**Target:** Lysozyme inhibitor LprI-like N-terminal domain-containing protein, from Acinetobacter.

Target sequence: MAYKFWGMSVALLLPILPMQTQAMGYSSNYAVCMSSAGISNNNSASCMSDELKAQDKRVKSYFNIILSQYTADERKAKKKTQKQWFDFRDKSCDENNQSISIAHKSRYLSCALKMTVQHGNMLEKQSYRYR

Starting antibody Fv, heavy chain (HC) and light chain (LC), each numbered sequentially: VH: EVQLQQSGAELVKPGASVKLSCTASGFSITDGSMHWVKQRPEQGLEWIGRIWLSENTIKYDPKFQGKATITADTSSNTAYLQLSSLTSEDTAVYYCARLVNRPYWGQGTTLTVSS VL: DIVLTQSQKFMSTSVGDRVSVTCKASQNIDNWLAWYQQKPGQSPKALIYSATNRASGVPDRFTGSGSGTDFTLTISNVQSEDLAEYFCQQSYSSLITFGGGTKLEIK

A model of the two together, with the target as the first chain:
């Protein structure tokens, strides 16, 4: 009778579903990239940076579908609100910290990516109403 | 499959109020704005206002401020136009419509204000 | 308020003809213009949105053109069922306005 309590397997509690390994809204390329990056901060920061660019495009695409319901003058206020959201994201994730360390860059990217994916998921639900 | 079904014709006396209804099917009235338009033969089409439930806003043409009240009930998927202090100038056909993206109009409700 | 002017109140034409209905905006509204057809006793029906985009189920003989302040609805190969009044509408401003209408008579 041998217990291996170390290296136990809180991780063994599942990758609970294949769907959960592709957390909602993230691209499959991101999951593959992060898996290949392992513990490398430079490689994982690169993965997050590329995914953040993709998620920015995703957010803007859904936002444009939502905008189709507004008159031209109403769109100005909605565009301002979206810009304010991006400014809020970057401030909340400490983008303008003068530290140039890879650790700070990784913290910003991780924070910004999570916020942007969640925002994109919300906009996706809203956009289905106007398709 | 999209439909806007409006309530039937109304004959009312001057000074009264009336509440017209517009029931949507094939989409939710929370999915954008619902507009109301007045049509008289010699005055053409006049925009009254619109309700936008998801934005929690109602907007009126100043000409209808105080005359028209736009409301909605999400449980019945129905928008309403209430007109107060009716006069002969309120005799018209009233439409509910989607007007900004992919416009669609209800069949209209004829209101006659007569003594 | 954005005023939309349809200078021709009435037009008369024959089956097979080509007619153009004009709409002039009091200011630049880019492409934020729609065209409607209203047949006698019926509600308006969308023909064109965004100045040039044909609505679903609308025959391709209906064509929208123009931008800025000058807009045109062109009906080629006019049919007897095109007897209607035609309205323009702007959605540039949240205060929506309509043109005065053009009644098309078919002989």
């Amino acid at each position: 009778m041998a217990y291996k309590f170390w290296g136990m397997s809180v991780a063994l509690l599942l990758p609970i579903l294949p769907m959960q390994t592709q957390a909602m809204g993230y691209s499959s390329n991101y999951a593959v990239c992060m898996s290949s990056a392992g513990i490398s901060n430079n490689n994982s920061a690169s993965c997050m940076s590329d995914e953040l660019k993709a998620q920015d495009k995703r957010v803007k695409s859904y936002f444009n579908i939502i905008l189709s319901q507004y008159t031209a003058d109403e769109r100005k206020a909605k565009k301002k609100t979206q810009k304010q959201w991006f400014d809020f994201r970057d401030k909340s994730c400490d983008e303008n910290n003068q530290s140039i360390s890879i650790a700070h860059k990784s913290r910003y990217l991780s924070c910004a990516l999570k916020m942007t994916v969640q925002h994109g998921n919300m906009l996706e639900k809203q956009s289905y109403r106007y398709r | 499959e999209v439909q806007l079904q409006q309530s039937g014709a109304e004959l009312v006396k001057p000074g009264a109020s009336v509440k017209l209804s517009c029931t949507a099917s094939g989409f939710s009235i929370t999915d954008g704005s619902m507009h109301w338009v007045k049509q008289r033969p010699e005055q053409g089409l006049e925009w009254i206002g619109r309700i936008w439930l998801s934005e929690n806003t109602i907007k009126y043409d100043p000409k209808f401020q105080g005359k028209a009240t736009i409301t909605a009930d999400t449980s019945s998927n129905t928008a309403y136009l209430q007109l107060s202090s009716l006069t002969s100038e309120d005799t018209a056909v009233y439409y509910c419509a989607r007007l900004v993206n992919r416009p669609y109009w209800g069949q209209g409700t004829t209101l006659t204000v007569s003594s | 308020d954005i005023v939309l002017t349809q200078s021709q109140k009435f037009m008369s034409t024959s089956v097979g003809d080509r007619v153009s209905v004009t709409c002039k905006a009091s200011q630049n509204i880019d492409n934020w213009l729609a065209w409607y057809q209203q047949k006698p006793g019926q509600s308006p029906k969308a023909l064109i949105y965004s100045a040039t985009n044909r609505a679903s189920g609308v025959p391709d003989r209906f064509t929208g053109s123009g931008s800025g302040t000058d807009f045109t609805l062109t009906i080629s190969n006019v049919q007897s069922e095109d007897l209607a009044e035609y309205f323009c509408q702007q959605s540039y401003s949240s205060l929506i306005t309509f043109g005065g209408g053009t009644k098309l008579e078919i002989k």

The structures and the effect of every sequence change are computed, inferred from how a structure prediction model rates the interface, and nothing here is measured.

## Round 1: HC E55→Y

Probably, HC E55→Y leaves the binder binding the target less tightly. E55 sits in CDR-H2, where it forms a salt bridge with target K78 and both packs against and hydrogen-bonds to target Y70. With Y55 the model no longer places the complex reliably, so no replacement contacts can be read. The likely reason is charge: tyrosine is neutral and cannot pair with the lysine as glutamate does. The starting design remains the current lead.

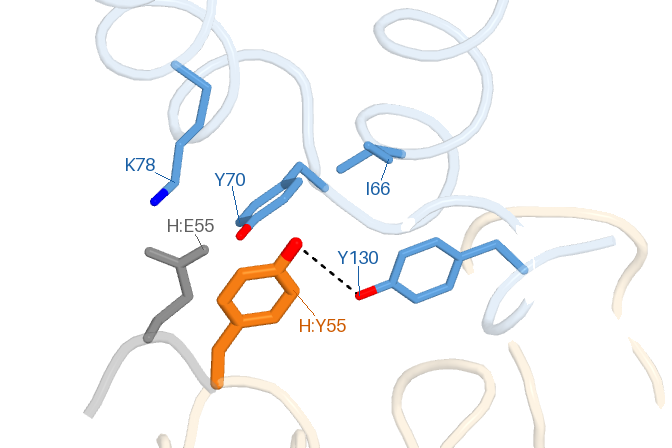
Close-up of HC E55→Y, with the old side chain in gray, the new one in orange and target residues I66, Y70, K78 and Y130 in blue. Each close-up shows one of several predicted models, with close polar atoms joined by dashes; the text goes by what most predictions agree on, which may be fewer bonds.

## Round 2: HC V100→H

The predicted outcome of HC V100→H is a loss of binding to the target. V100 is a CDR-H3 residue whose small, greasy side chain packs against target Q69 and Y70. The histidine version has no dependable predicted placement, so its own contacts stay unknown. Histidine is more polar than valine, which may suit this packing position poorly. The mutation is dropped.

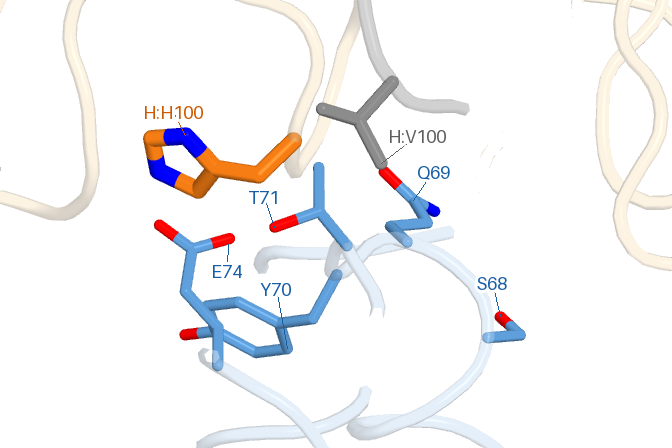
Close-up of HC V100→H with target residues S68, Q69, Y70, T71 and E74.

## Round 3: HC V100→S + HC N101→L + LC S93→H

HC V100→S + HC N101→L + LC S93→H, predicted call: worse. In the current lead, V100 packs on target Q69 and Y70, while its CDR-H3 neighbor N101 packs on and hydrogen-bonds to target S68. S93, in CDR-L3, makes only marginal contact with target T71 and D73. The triple variant gives no trustworthy interface to compare. One plausible factor is that serine removes nonpolar surface at position 100 while leucine removes polarity at 101, but the three changes cannot be separated. The current lead is unchanged.

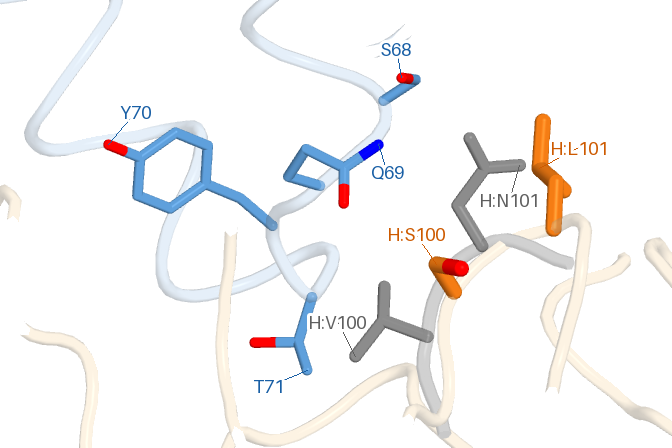
Close-up of HC V100→S and HC N101→L, laid onto the earlier design's pose, with target residues S68, Q69, Y70 and T71.

## Round 4: LC W32→Y

Probably, LC W32→Y leaves the binder binding the target more tightly. W32, in CDR-L1, packs on target T71, A72 and R75. Tyrosine keeps the packing on A72 and R75, gives up T71, and adds a hydrogen bond to R75. An aromatic ring that also carries a hydroxyl seems to suit this spot, since it can cover the alanine and still offer the arginine a polar partner. Y32 is carried forward in the new current lead.

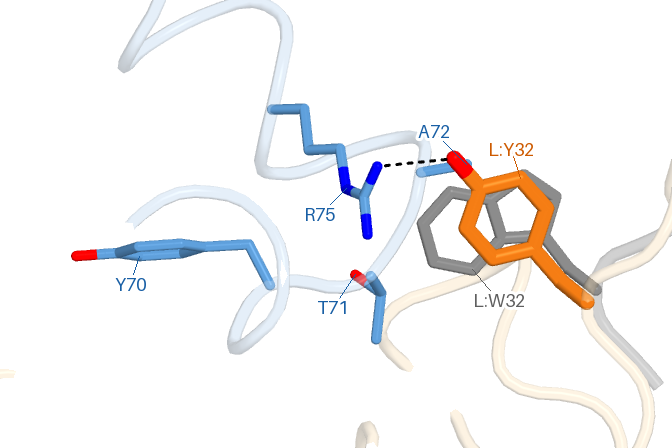
Close-up of LC W32→Y with target residues Y70, T71, A72 and R75.

## Round 5: HC D31→E + HC W52→Y + HC V100→F

The predicted outcome of HC D31→E + HC W52→Y + HC V100→F is no real change in binding to the target. In CDR-H1, E31 still packs on target R129 but loses the salt bridge that D31 makes there. In CDR-H2, Y52 keeps its packing on target Y70 and exchanges packing on Q69 for a hydrogen bond to that residue's backbone. F100 packs on Q69 and Y70 as valine does, and also reaches T71.

Nearby, HC R102 gains a hydrogen bond to the R129 backbone and packing on Y130. HC N101 swaps its packing on S68 for a hydrogen bond to Q69, and LC S94 loses its hydrogen bond to D73. These gains and losses may roughly cancel. The current lead stays in place.

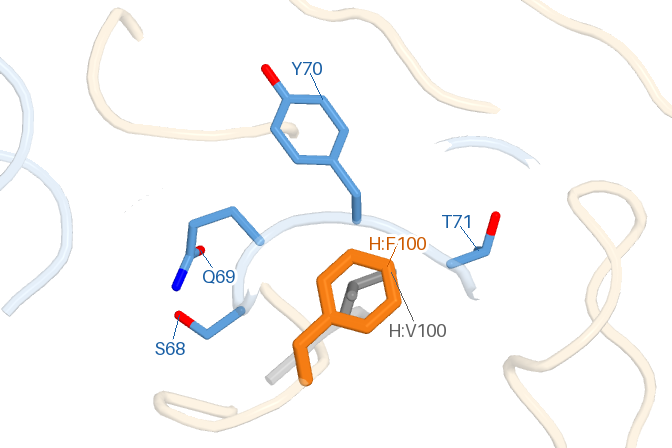
Close-up of HC V100→F with target residues S68, Q69, Y70 and T71.

## Round 6: HC N101→D

HC N101→D, predicted call: no difference. N101 packs on target S68 in the current lead. Aspartate packs on both S68 and Q69 and hydrogen-bonds to both, while HC R102 picks up hydrogen bonds to the backbones of target Y130 and R131. The contact list grows, yet the predicted binding does not, and the contacts do not explain why. Asparagine is kept.

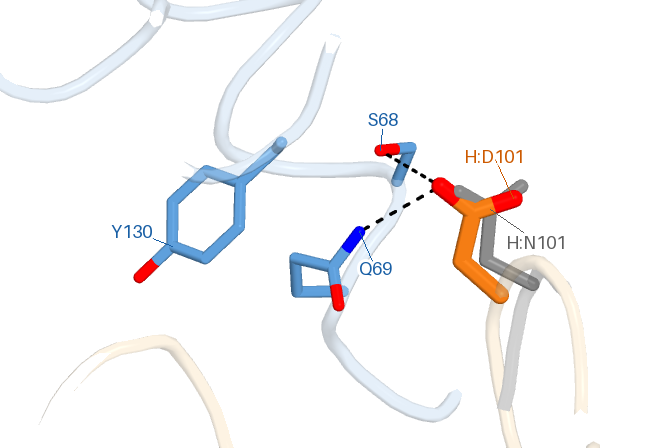
Close-up of HC N101→D with target residues S68, Q69 and Y130.

## Round 7: LC S91→R

Probably, LC S91→R leaves the binder binding the target less tightly. S91, in CDR-L3, meets target A72 through a hydrogen bond between the two backbones. Arginine preserves that bond, and its side chain adds another to the Q69 backbone. An extra contact therefore does not bring a predicted gain. Since the target's surface here already presents R75, K78 and R129, one more positive charge may be unwelcome. The current lead keeps serine.

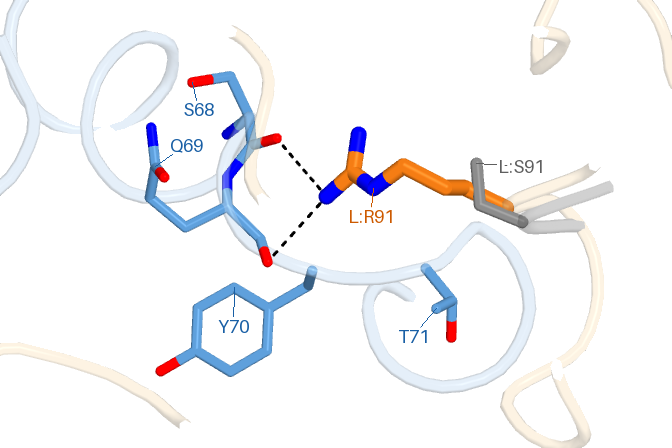
Close-up of LC S91→R with target residues S68, Q69, Y70 and T71.

## Round 8: LC S91→E

The predicted outcome of LC S91→E is no real change in binding to the target. The backbone bond to target A72 survives again, and the glutamate side chain makes no listed contact of its own. Elsewhere, HC N101 gains packing on Q69, while HC D31 loses its salt bridge with R129. With the main contact at position 91 intact and only small shifts around it, a neutral result is reasonable. The mutation is not adopted.

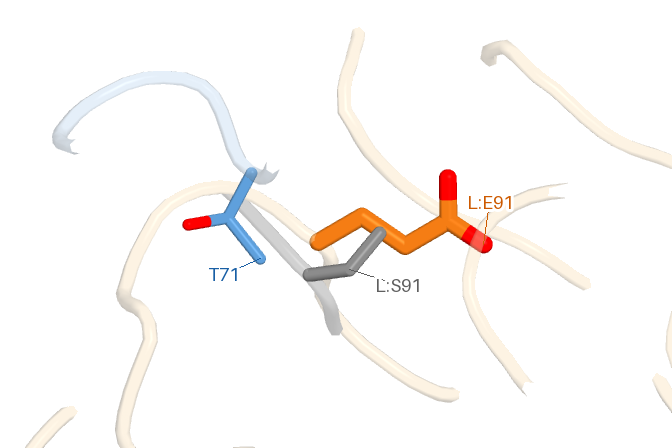
Close-up of LC S91→E with target residue T71.

## Round 9: HC E55→L + LC Y32→H + LC Y92→E

HC E55→L + LC Y32→H + LC Y92→E, predicted call: far worse. All three positions are busy in the current lead. E55 bridges to target K78 and engages Y70; Y32 packs on A72 and R75 and hydrogen-bonds to R75; Y92, in CDR-L3, packs on A72 and shares backbone hydrogen bonds with A72 and D73. The variant has no reliable modelled interface. Leucine's lack of charge at position 55 probably hurts, though the size of the drop cannot be assigned to any one change. The current lead stands.

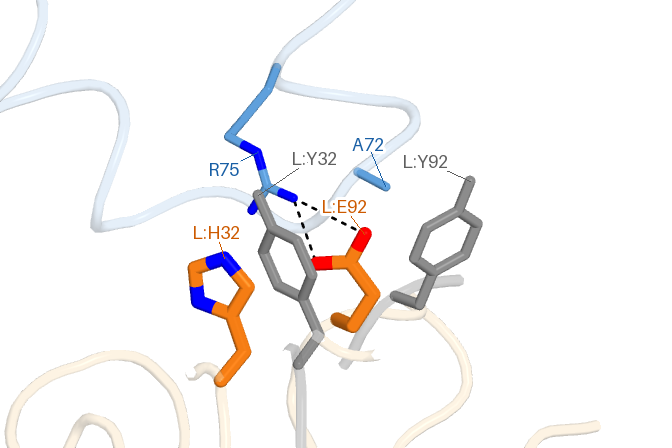
Close-up of LC Y92→E and LC Y32→H with target residues A72 and R75.

## Round 10: HC W52→F

Probably, HC W52→F leaves the binder binding the target more tightly. W52 packs on target Q69 and Y70. The smaller phenylalanine keeps its ring against Y70 but loses Q69, and the salt bridge from HC D31 to R129 disappears as well. The listed contacts shrink while the prediction improves, so they do not account for the gain. F52 joins the current lead.

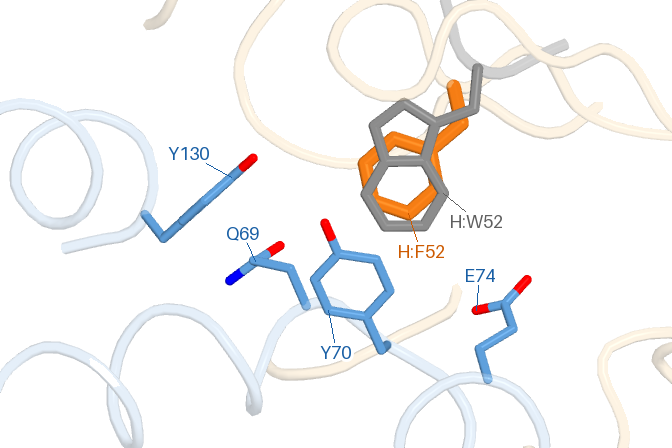
Close-up of HC W52→F with target residues Q69, Y70, E74 and Y130.

## Round 11: HC D31→S + HC N101→L + LC Y92→H

The predicted outcome of HC D31→S + HC N101→L + LC Y92→H is a loss of binding to the target. S31 still packs on target R129 and adds a hydrogen bond to its backbone. H92 reproduces the contacts of Y92 with A72 and D73. The visible weakening is at position 101, where leucine only grazes S68 and Q69 instead of packing on S68. A nonpolar side chain may be a poor match for those polar residues, but the test does not isolate it. None of the three is kept.

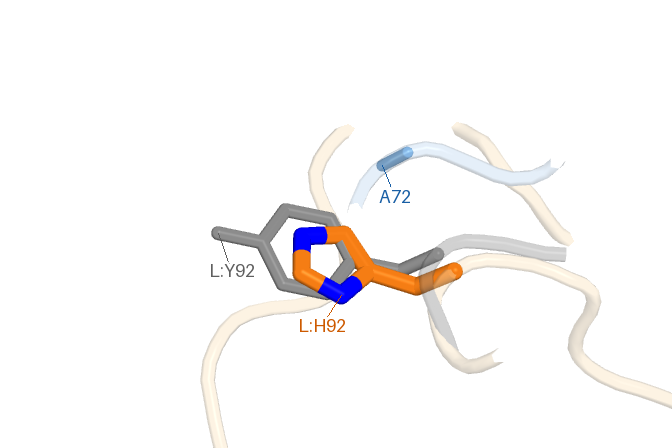
Close-up of LC Y92→H with target residue A72.

## Round 12: HC P103→F + LC S91→N + LC S94→A

HC P103→F + LC S91→N + LC S94→A, predicted call: better. Position 103, in CDR-H3, has no steady target contact before or after. N91 retains the backbone bond to target A72. A94 keeps its packing on E74 and a backbone hydrogen bond to D73, but loses the backbone bond to T71 and the side-chain bond to D73, which alanine cannot make.

Other heavy-chain residues shift too. G32 gains a backbone hydrogen bond to Q69, R98 gains one to the R129 backbone, and V100 moves its packing from Q69 and Y70 to Y130. These rearrangements may contribute, but no single mutation can be credited. All three enter the current lead.

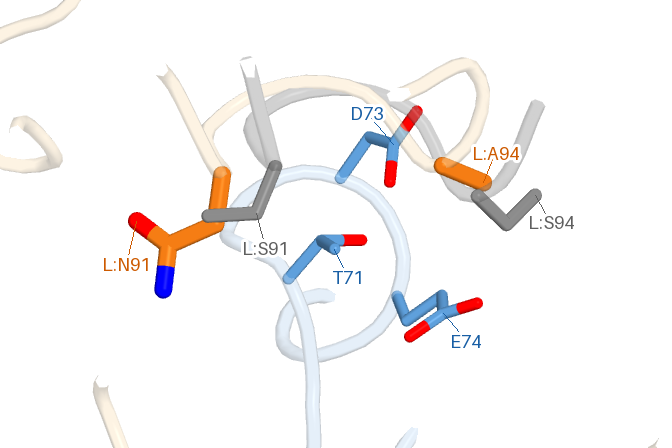
Close-up of LC S94→A and LC S91→N with target residues T71, D73 and E74.

## Round 13: HC L99→S

Probably, HC L99→S leaves the binder binding the target far less tightly. L99 lies in CDR-H3 and makes only slight contact with target S68, Q69, Y70 and T71, so lost contacts alone hardly explain so large a drop. The serine variant has no dependable placement. Leucine's nonpolar bulk may matter more for supporting the loop than for touching the target. The current lead retains L99.

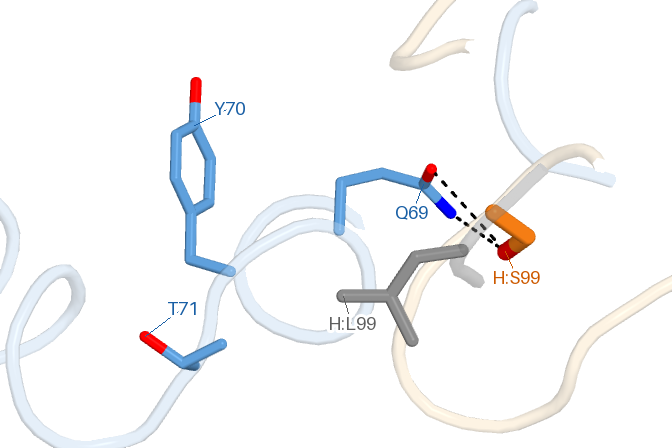
Close-up of HC L99→S with target residues Q69, Y70 and T71.

## Round 14: HC E55→Q + HC L99→V + LC I96→L

The predicted outcome of HC E55→Q + HC L99→V + LC I96→L is a large loss of binding to the target. E55 again holds the salt bridge to target K78 and the contacts with Y70. L99 touches the target lightly, as does I96 of CDR-L3 at T71. The modelled interface is too uncertain to read. Glutamine resembles glutamate in size but lacks its charge, so the lost pairing with K78 is a likely contributor; the other two changes may also matter. The current lead holds.

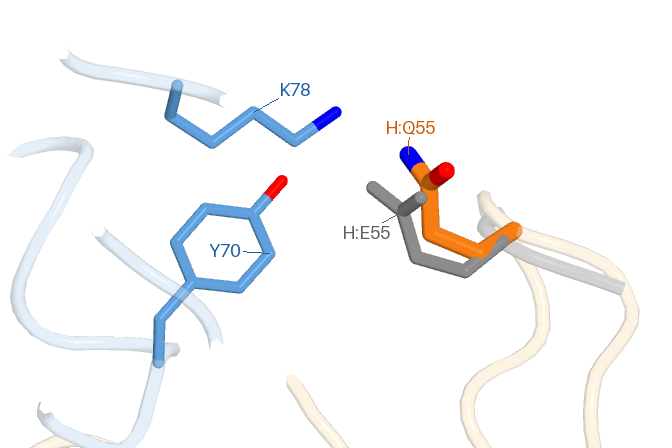
Close-up of HC E55→Q, laid onto the earlier design's pose, with target residues Y70 and K78.

## Round 15: HC D31→Q + HC F52→M + LC Y32→S

HC D31→Q + HC F52→M + LC Y32→S, predicted call: worse. D31 packs on target R129 and Y130, and Q31 keeps only R129. F52 packs on Q69 and Y70, and M52 keeps only Y70. Y32 loses most: serine merely brushes A72, without the packing on R75 or the hydrogen bond to it. LC I96 gains packing on T71. Serine is probably too small to replace the tyrosine ring, although the three effects remain entangled. The mutations are rejected.

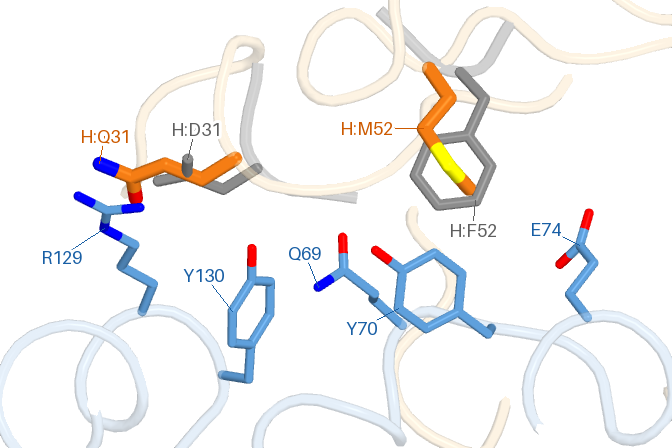
Close-up of HC D31→Q and HC F52→M with target residues Q69, Y70, E74, R129 and Y130.

## The final design

The best design is the lead from round 12, carrying LC W32→Y, HC W52→F, HC P103→F, LC S91→N and LC S94→A. It is predicted to bind far better than the start, with moderate confidence in its modelled interface.

Final sequence: VH: EVQLQQSGAELVKPGASVKLSCTASGFSITDGSMHWVKQRPEQGLEWIGRIFLSENTIKYDPKFQGKATITADTSSNTAYLQLSSLTSEDTAVYYCARLVNRFYWGQGTTLTVSS VL: DIVLTQSQKFMSTSVGDRVSVTCKASQNIDNYLAWYQQKPGQSPKALIYSATNRASGVPDRFTGSGSGTDFTLTISNVQSEDLAEYFCQQNYSALITFGGGTKLEIK

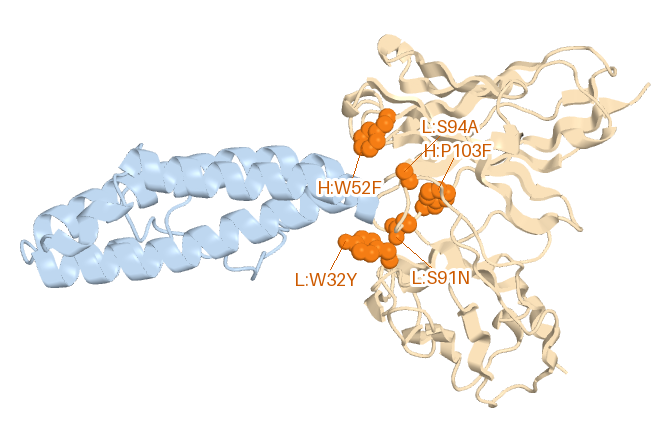
The whole final complex, with the target in pale blue, the binder in pale orange and the side chains that differ from the start as orange spheres.

## What this target wants from a binder

The predictions favor a negative charge at HC 55, facing target K78 and Y70. Tyrosine fails there alone, and leucine and glutamine fail in combinations. At LC 32 they favor tyrosine, which pairs an aromatic ring with a hydrogen bond to target R75; histidine and serine appear only in losing groups.

HC 52 favors an aromatic side chain against target Y70. Phenylalanine is preferred to tryptophan, tyrosine is neutral in a group, and methionine belongs to a losing one. HC 100 favors a nonpolar residue: histidine loses alone, serine loses in company, and phenylalanine is tolerated in company. HC 99 should stay leucine, since serine is strongly unfavorable and valine falls within a strongly unfavorable set.

HC 101 accepts asparagine or aspartate near target S68 and Q69, while leucine occurs only in losing groups. An acidic residue at HC 31, near target R129, looks prudent, though its effect is never isolated. At LC 91 the backbone bond to target A72 persists through every change; arginine is best avoided, glutamate is neutral, and asparagine is part of a winning set. LC Y92 is best left alone, as both of its replacements sit in losing groups. The benefits of HC F103 and LC A94 remain unresolved because they arrive together with LC N91.